A histidine in a loop of the copper chaperone PCu(A)C from Ignavibacteria offered a ring that could both pack and hydrogen-bond. It belonged to a site that also included nearby strands and a helix mixing charged and nonpolar side chains, all faced by a 76-residue minibinder.

Target sequence: MKKLMIIVLSLFIFFGCQEQKEEQIKEKESAKSELQKAMKEAETGLHIVDAWVRPAAMNRNTGVFFSVMNHTDDNDTLIAAKTDIAEETEIHETFKQGDDMMGMREVEFIVIEAGTVLEFKPMSYHVMLINLNEELLPEQEIELKLEFKQAGELKIKAKVEDRMPKMQTKEDKTKMEM

Starting binder: QKPPSRYFQNVLRIFQLMVADVERRNITRESEDRAVDEIMRKYVPKLPGTMSRDQVRQAARALRRMVRALIRIQLN

Predicted structure:
């Protein structure tokens, strides 16, 4: 850790001396920012990837789906979701009630075990947006804030996509007791 | 203060090796992509075998971004 930070800081000392062109200065500052961002994201250890939301008309409900990667040494817990484009948000679980029947219910929280990946996908967990205040059309992007008990608030961008459901398997590797 | 996760400690250990290697090379703007690939190929396999496949993939993504950014800092 210390050697890495010292090396990065040493490179910053070169900034602003000599006859560097303005374009080179901008490129160096951009690279420093990218390094800091990449290190911060790796340090956080909890990542949301592949986020998408179903198209839907105004005043309707829709689902938001994504994967949560927990690379930390501790369990974390998704406790809330927020967005400006819906009246309410809820965390939902979908499960089989019978051969061809599916149930859906709100849950208060979802545990993401240390060192695991939990998929929020159709026919499983998802975030429900209740009473959209605008229409969602394919190729648009929405912002959602997810609150985790340990990691805090994470902003994600979800692309509006009309994805075909994938075949579900009976095995689920998303939860393990620690 | 909470200590860094084992995952992040592993990422930093490998990045430290990458930094040392970058300092020994004569990297140019023309050789940047090749240097990134060579350094990734050399050091990513040194990530501990106890890491899951998903952890290794995510660490590799992070390390590639970090080493490319480091090279670009030194080029400018």
């Amino acid at each position: 850790m210390k050697k890495l930070m010292i090396i990065v800081l040493s490179l910053f000392i070169f900034f602003g001396c000599q006859e560097q062109k303005e374009e080179q200065i901008k490129e160096k500052e951009s690279a420093k920012s990218e390094l800091q961002k990449a290190m911060k994201e790796a340090e956080t250890g909890l990542h949301i990837v592949d986020a998408w939301v179903r198209p839907a008309a105004m005043n309707r409900n829709t689902g938001v789906f994504f994967s949560v990667m927990n690379h930390t040494d501790d369990n974390d817990t998704l406790i809330a979701a927020k967005t400006d484009i819906a009246e309410e948000t809820e965390i939902h679980e979908t499960f089989k009630q019978g051969d061809d029947m599916m149930g859906m219910r709100e849950v208060e929280f979802i545990v993401i075990e240390a060192g695991t990946v939990l998929e929020f996908k159709p026919m499983s967990y998802h975030v429900m947006l209740i009473n959209l205040n605008e229409e969602l059309l394919p190729e648009q992007e929405i912002e959602l804030k997810l609150e985790f008990k340990q990691a805090g608030e994470l902003k994600i961008k979800a692309k509006v996509e009309d994805r075909m459901p994938k075949m579900q398997t009976k095995e689920d590797k998303t939860k393990m007791e620690m | 203060q909470k200590p860094p996760s084992r995952y992040f400690q592993n990422v930093l250990r490998i990045f430290q090796l990458m930094v040392a290697d970058v300092e020994r090379r004569n990297i140019t703007r023309e050789s940047e992509d090749r240097a990134v690939d060579e350094i990734m190929r050399k050091y990513v396999p040194k990530l501990p075998g106890t890491m899951s496949r998903d952890q290794v993939r995510q660490a590799a993504r992070a390390l590639r971004r970090m080493v490319r950014a480091l090279i670009r800092i030194q080029l400018n």

All structures and binding outcomes described here were computed, and none was measured. Each step made replacements in the incumbent, the best binder so far, and was judged against it. Initially, the binder's first and third helices made most of the contacts, including several with that histidine, the target's H71.

Step 1, D54T/R65E, made the modelled interaction much weaker. In the third helix, R65 had formed salt bridges with the target's E34 and E41, whereas glutamate put like charge beside E41. Residue 54 moved from target V117 to G115 and T116. Charge repulsion was a plausible cause, although the replacements were not separated.

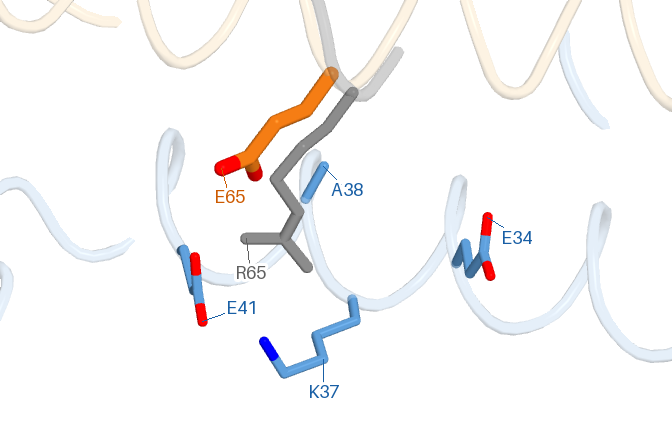
R65E beside target E34, K37, A38 and E41, with the old side chain gray, the new one orange and target residues blue. In every panel, a dashed line is a polar contact in that particular model; a bond that most other predictions lack is treated as absent in the text.

With V11I in step 2, the modelled interaction grew stronger. Valine in the first helix had made no steady target contact, while the longer isoleucine just reached target A42. The binder's Y7 also settled against target G45, suggesting a closer fit locally. This design became the incumbent.

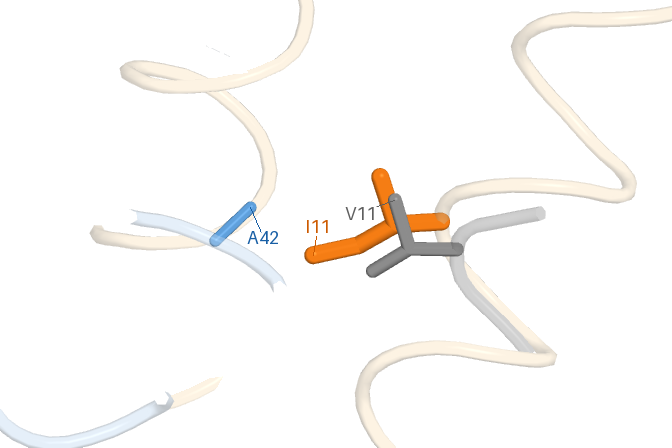
V11I near target A42.

Step 3 introduced Q58Y, and the modelled interaction strengthened. Glutamine in the third helix had lain against the target's H47, M69 and H71. Tyrosine kept these partners and added V49, its broad ring probably covering the histidines and nonpolar side chains better. Y58 was carried forward.

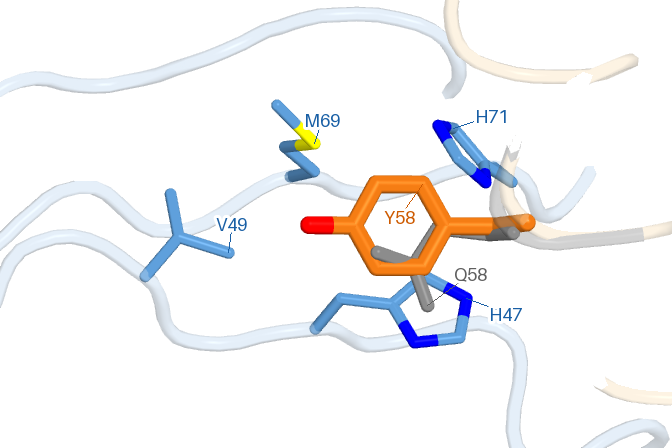
Q58Y with target H47, V49, M69 and H71.

A62Y/M66L, in step 4, left the modelled interaction much weaker. Alanine had only grazed target A42, while tyrosine packed against A38 and hydrogen-bonded to its backbone. Leucine barely reached the target's L35, A38 and M39, where methionine had rested. The binder shifted and lost salt bridges to target D73 and D74. Either added bulk or reduced reach could have been responsible.

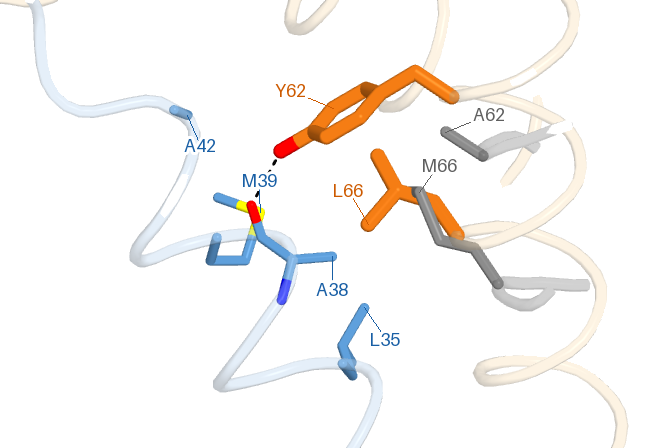
A62Y and M66L facing target L35, A38, M39 and A42.

In step 5, Q55E weakened the modelled interaction sharply. Glutamine had packed against target H71; glutamate hydrogen-bonded to it and touched V117. However, the binder's R6 lost its hold on target D73, and its D54 approached the like-charged target E119. The new hydrogen bond apparently did not repay this rearrangement.

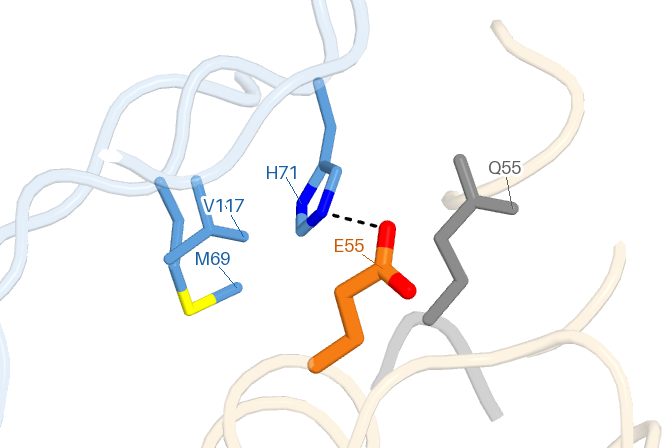
Q55E with target M69, H71 and V117.

Step 6, K2R/A62L, produced a stronger modelled interaction. In the binder's opening loop, arginine preserved lysine's salt bridge to target D74 and added a hydrogen bond to Q150. Leucine packed against target E41 and A42, which alanine had scarcely reached, and the binder's Y7 gained a hydrogen bond to target H71. Both replacements entered the incumbent, their separate contributions unresolved.

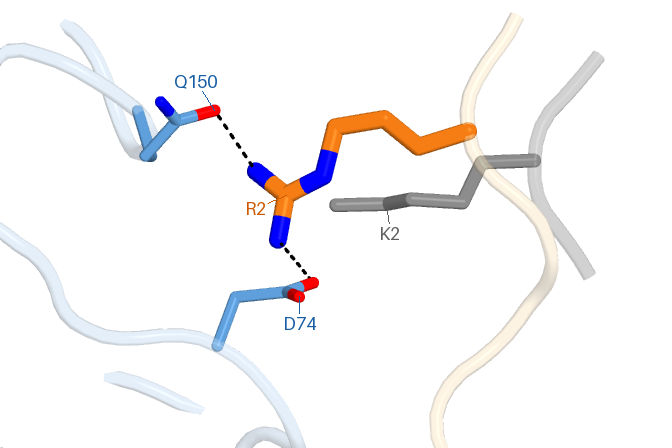
K2R beside target D74 and Q150.

After Y58L/M66Q in step 7, the modelled interaction was much weaker. Tyrosine had covered target H47 and H71, and methionine the nonpolar L35, A38 and M39. Losing a ring at one patch and adding polarity at the other might both have hurt, but the variant's placement was too uncertain for its contacts to be read.

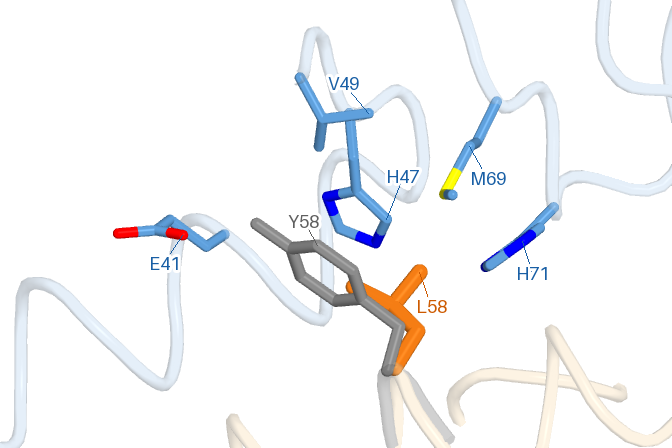
Y58L, with the variant laid onto the earlier pose, near target E41, H47, V49, M69 and H71.

Step 8 tested L62S, which greatly weakened the modelled interaction. Small, polar serine gave up leucine's packing against target E41 and only brushed A42. The binder's I11 and L12 also lost contact with target A42 and M39, respectively, suggesting that leucine helped seat the first helix too.

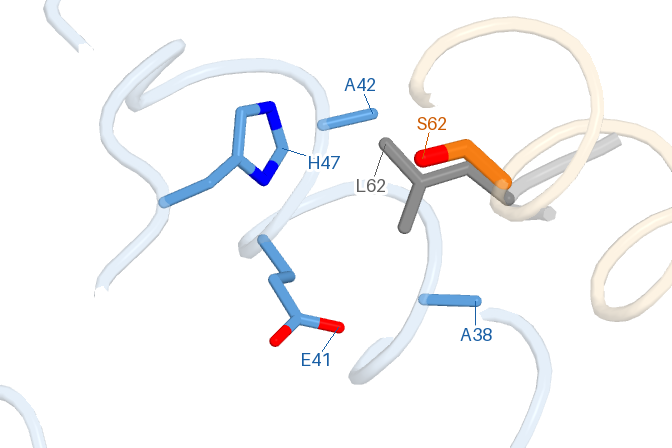
L62S with target A38, E41, A42 and H47.

The modelled interaction was essentially unchanged by A69S/N76S in step 9. Residue 69 kept target L35 but lost E34, as did the binder's R65, while the terminal residue still touched target K28. This end of the binder seemed tolerant of small polar side chains, and the incumbent stayed.

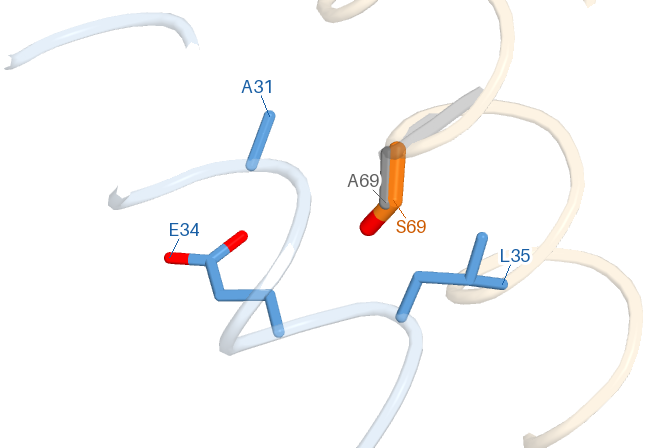
A69S near target A31, E34 and L35.

In step 10, L62M gave a much weaker modelled interaction. Methionine retained target A42 but not E41, and the binder's Y7 lost its hydrogen bonds to target H47 and H71. Since methionine is also nonpolar, leucine's branched shape appeared to matter.

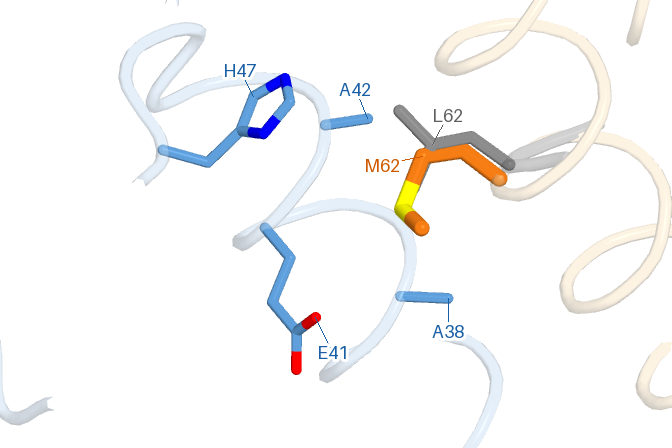
L62M with target A38, E41, A42 and H47.

Y58H/R65E followed in step 11, and the modelled interaction weakened greatly. Histidine kept tyrosine's partners and hydrogen-bonded to target E41 and H47. Glutamate at 65 again traded salt bridges for like charge near target E41, and the binder's Y7 lost its hydrogen bond to target H71. The charge reversal was the common suspect with step 1, though never tested alone.

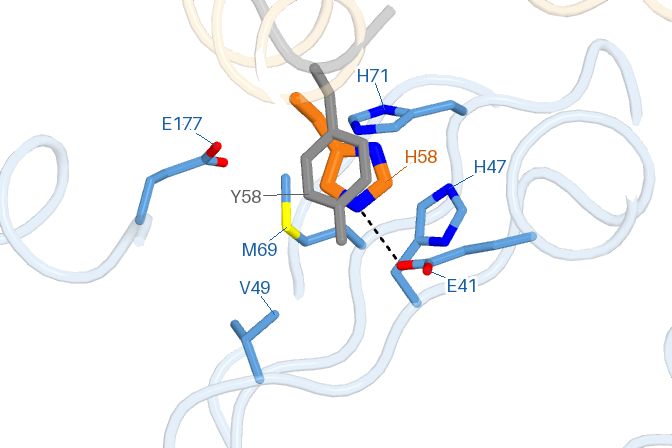
Y58H among target E41, H47, V49, M69 and H71.

Step 12, F15W/N76R, left the modelled interaction about level. In the first helix, tryptophan extended phenylalanine's contact with target L35 to M39. The terminal arginine left target K28 and merely grazed Q24. The larger ring was accommodated without net benefit in this pairing, and neither replacement was kept.

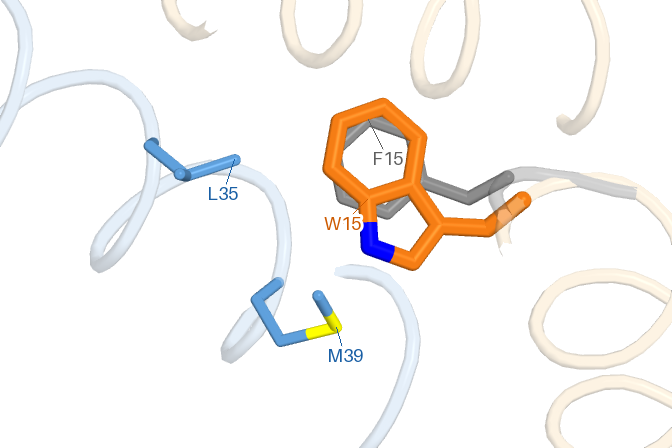
F15W against target L35 and M39.

With F8I in step 13, the modelled interaction became much weaker. Isoleucine touched the same target residues as phenylalanine, A42 and E43, so direct contacts explained little. Elsewhere, the binder's R2 lost its hydrogen bond to target Q150, and Y7 its hydrogen bond to target H47. The ring may have positioned the start of the first helix.

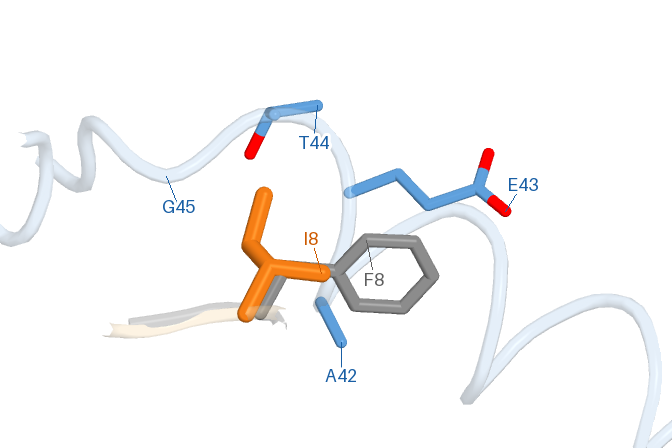
F8I, with the old binder laid onto the new pose, near target A42, E43, T44 and G45.

R29Q made no appreciable difference to the modelled interaction in step 14. Arginine in the second helix had formed a salt bridge with target E27, whereas glutamine found no steady partner. This peripheral charge pair seemed dispensable, and the incumbent stood.

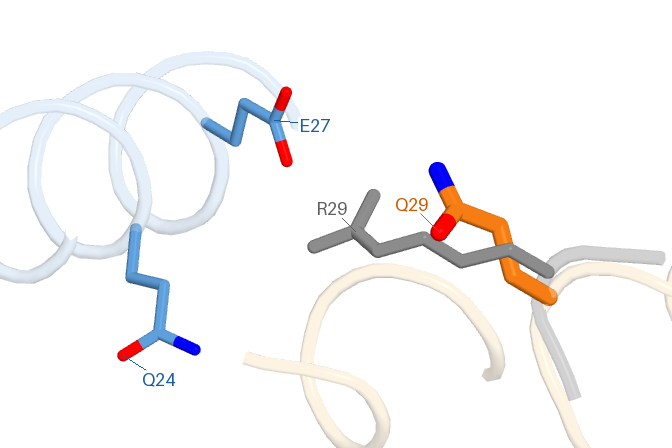
R29Q near target Q24 and E27.

In step 15, F15Y/A69Q held the modelled interaction roughly steady. The ring at 15 moved from target L35 to M39. Glutamine added target A31 to alanine's contacts with E34 and L35, while the binder's R65 lost its salt bridge to E34. Both positions again appeared accommodating, but the pair was not adopted.

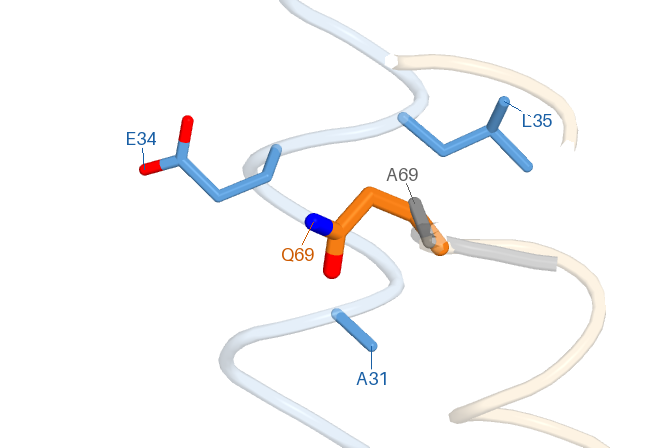
A69Q beside target A31, E34 and L35.

Step 16 brought L62N and a much weaker modelled interaction. Asparagine, close to leucine in size but polar, kept target A42 and lost E41. The binder's Y7 also parted from target H47. Position 62 seemed to need nonpolar character as well as shape.

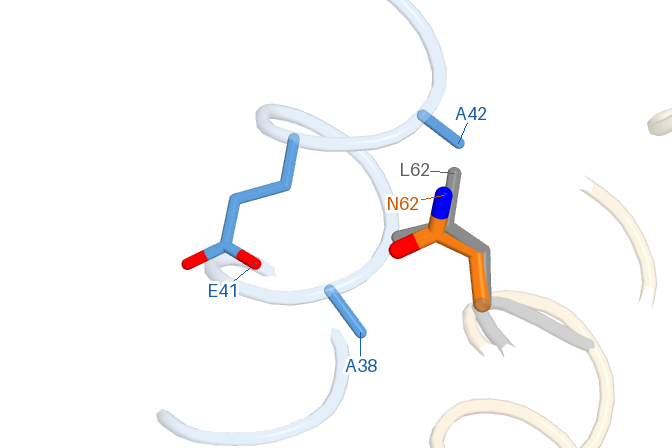
L62N, with the old binder laid onto the new pose, near target A38, E41 and A42.

R2F/L62M, in step 17, weakened the modelled interaction markedly. Phenylalanine could not reproduce arginine's bonds to target D74 and Q150 and made no steady contact. Methionine again lost target E41. Because L62M alone had already caused a large predicted loss, the cost of R2F remained unclear.

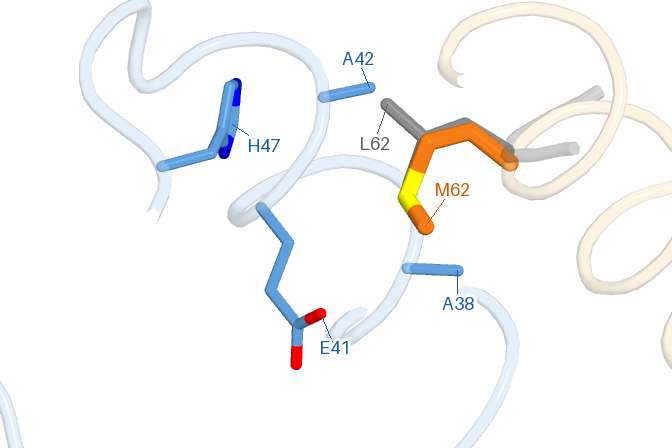
L62M alongside target A38, E41, A42 and H47.

Step 18, R29H/I73D, left the modelled interaction much as it was. Histidine gave up the salt bridge to target E27. At the end of the third helix, isoleucine had packed against target K28, A31 and K32; aspartate lost A31 but formed a salt bridge and a backbone hydrogen bond with K28. Charge pairing may have compensated for lost packing, and the incumbent remained.

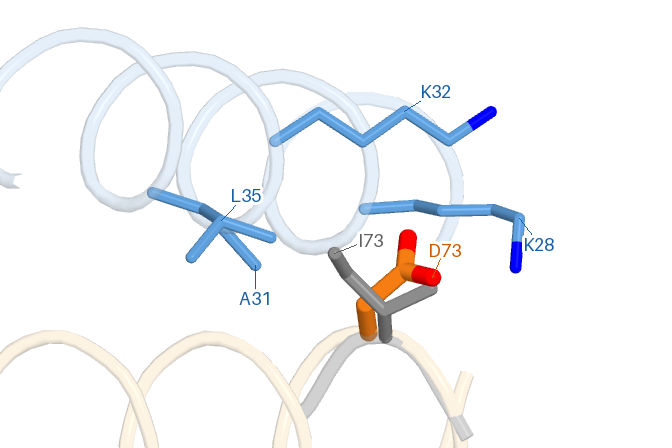
I73D with target K28, A31, K32 and L35.

The best design was therefore that of step 6, carrying K2R/V11I/Q58Y/A62L. Its modelled interaction was much stronger than the starting binder's, and its interface was predicted with confidence.

Final binder: QRPPSRYFQNILRIFQLMVADVERRNITRESEDRAVDEIMRKYVPKLPGTMSRDQVRYAARLLRRMVRALIRIQLN

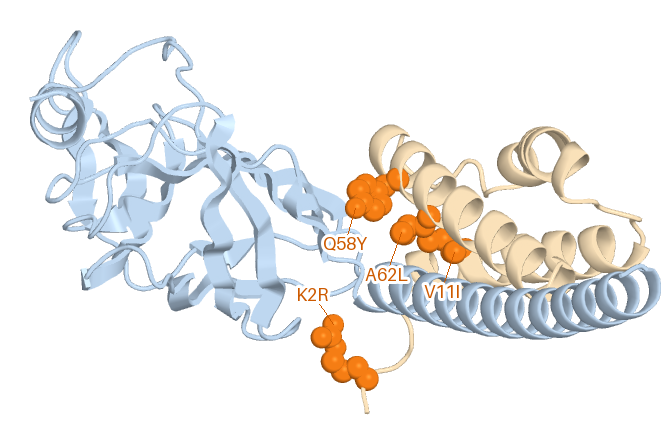
The whole final complex, with the target pale blue, the binder pale orange and side chains that differ from the start shown as orange spheres.

The predictions favored a binder that covered the target's H47 and H71 with tyrosines at 7 and 58, and enclosed target A42 with phenylalanine at 8, isoleucine at 11 and leucine at 62. Position 62 was especially demanding, since serine, methionine and asparagine each fell far short. The best design also placed methionine at 66 against target L35, A38 and M39, and arginines at 2 and 65 opposite target D74 and E34/E41, respectively, although these preferences rested on paired replacements. The predictions argued against glutamate at 55, against losing the ring at 8 and, less directly, against glutamate at 65. Binder positions 15, 29, 69, 73 and 76 tolerated the replacements tried, leaving the region around the target's two histidines and A42 as the place where side-chain choice appeared to matter most.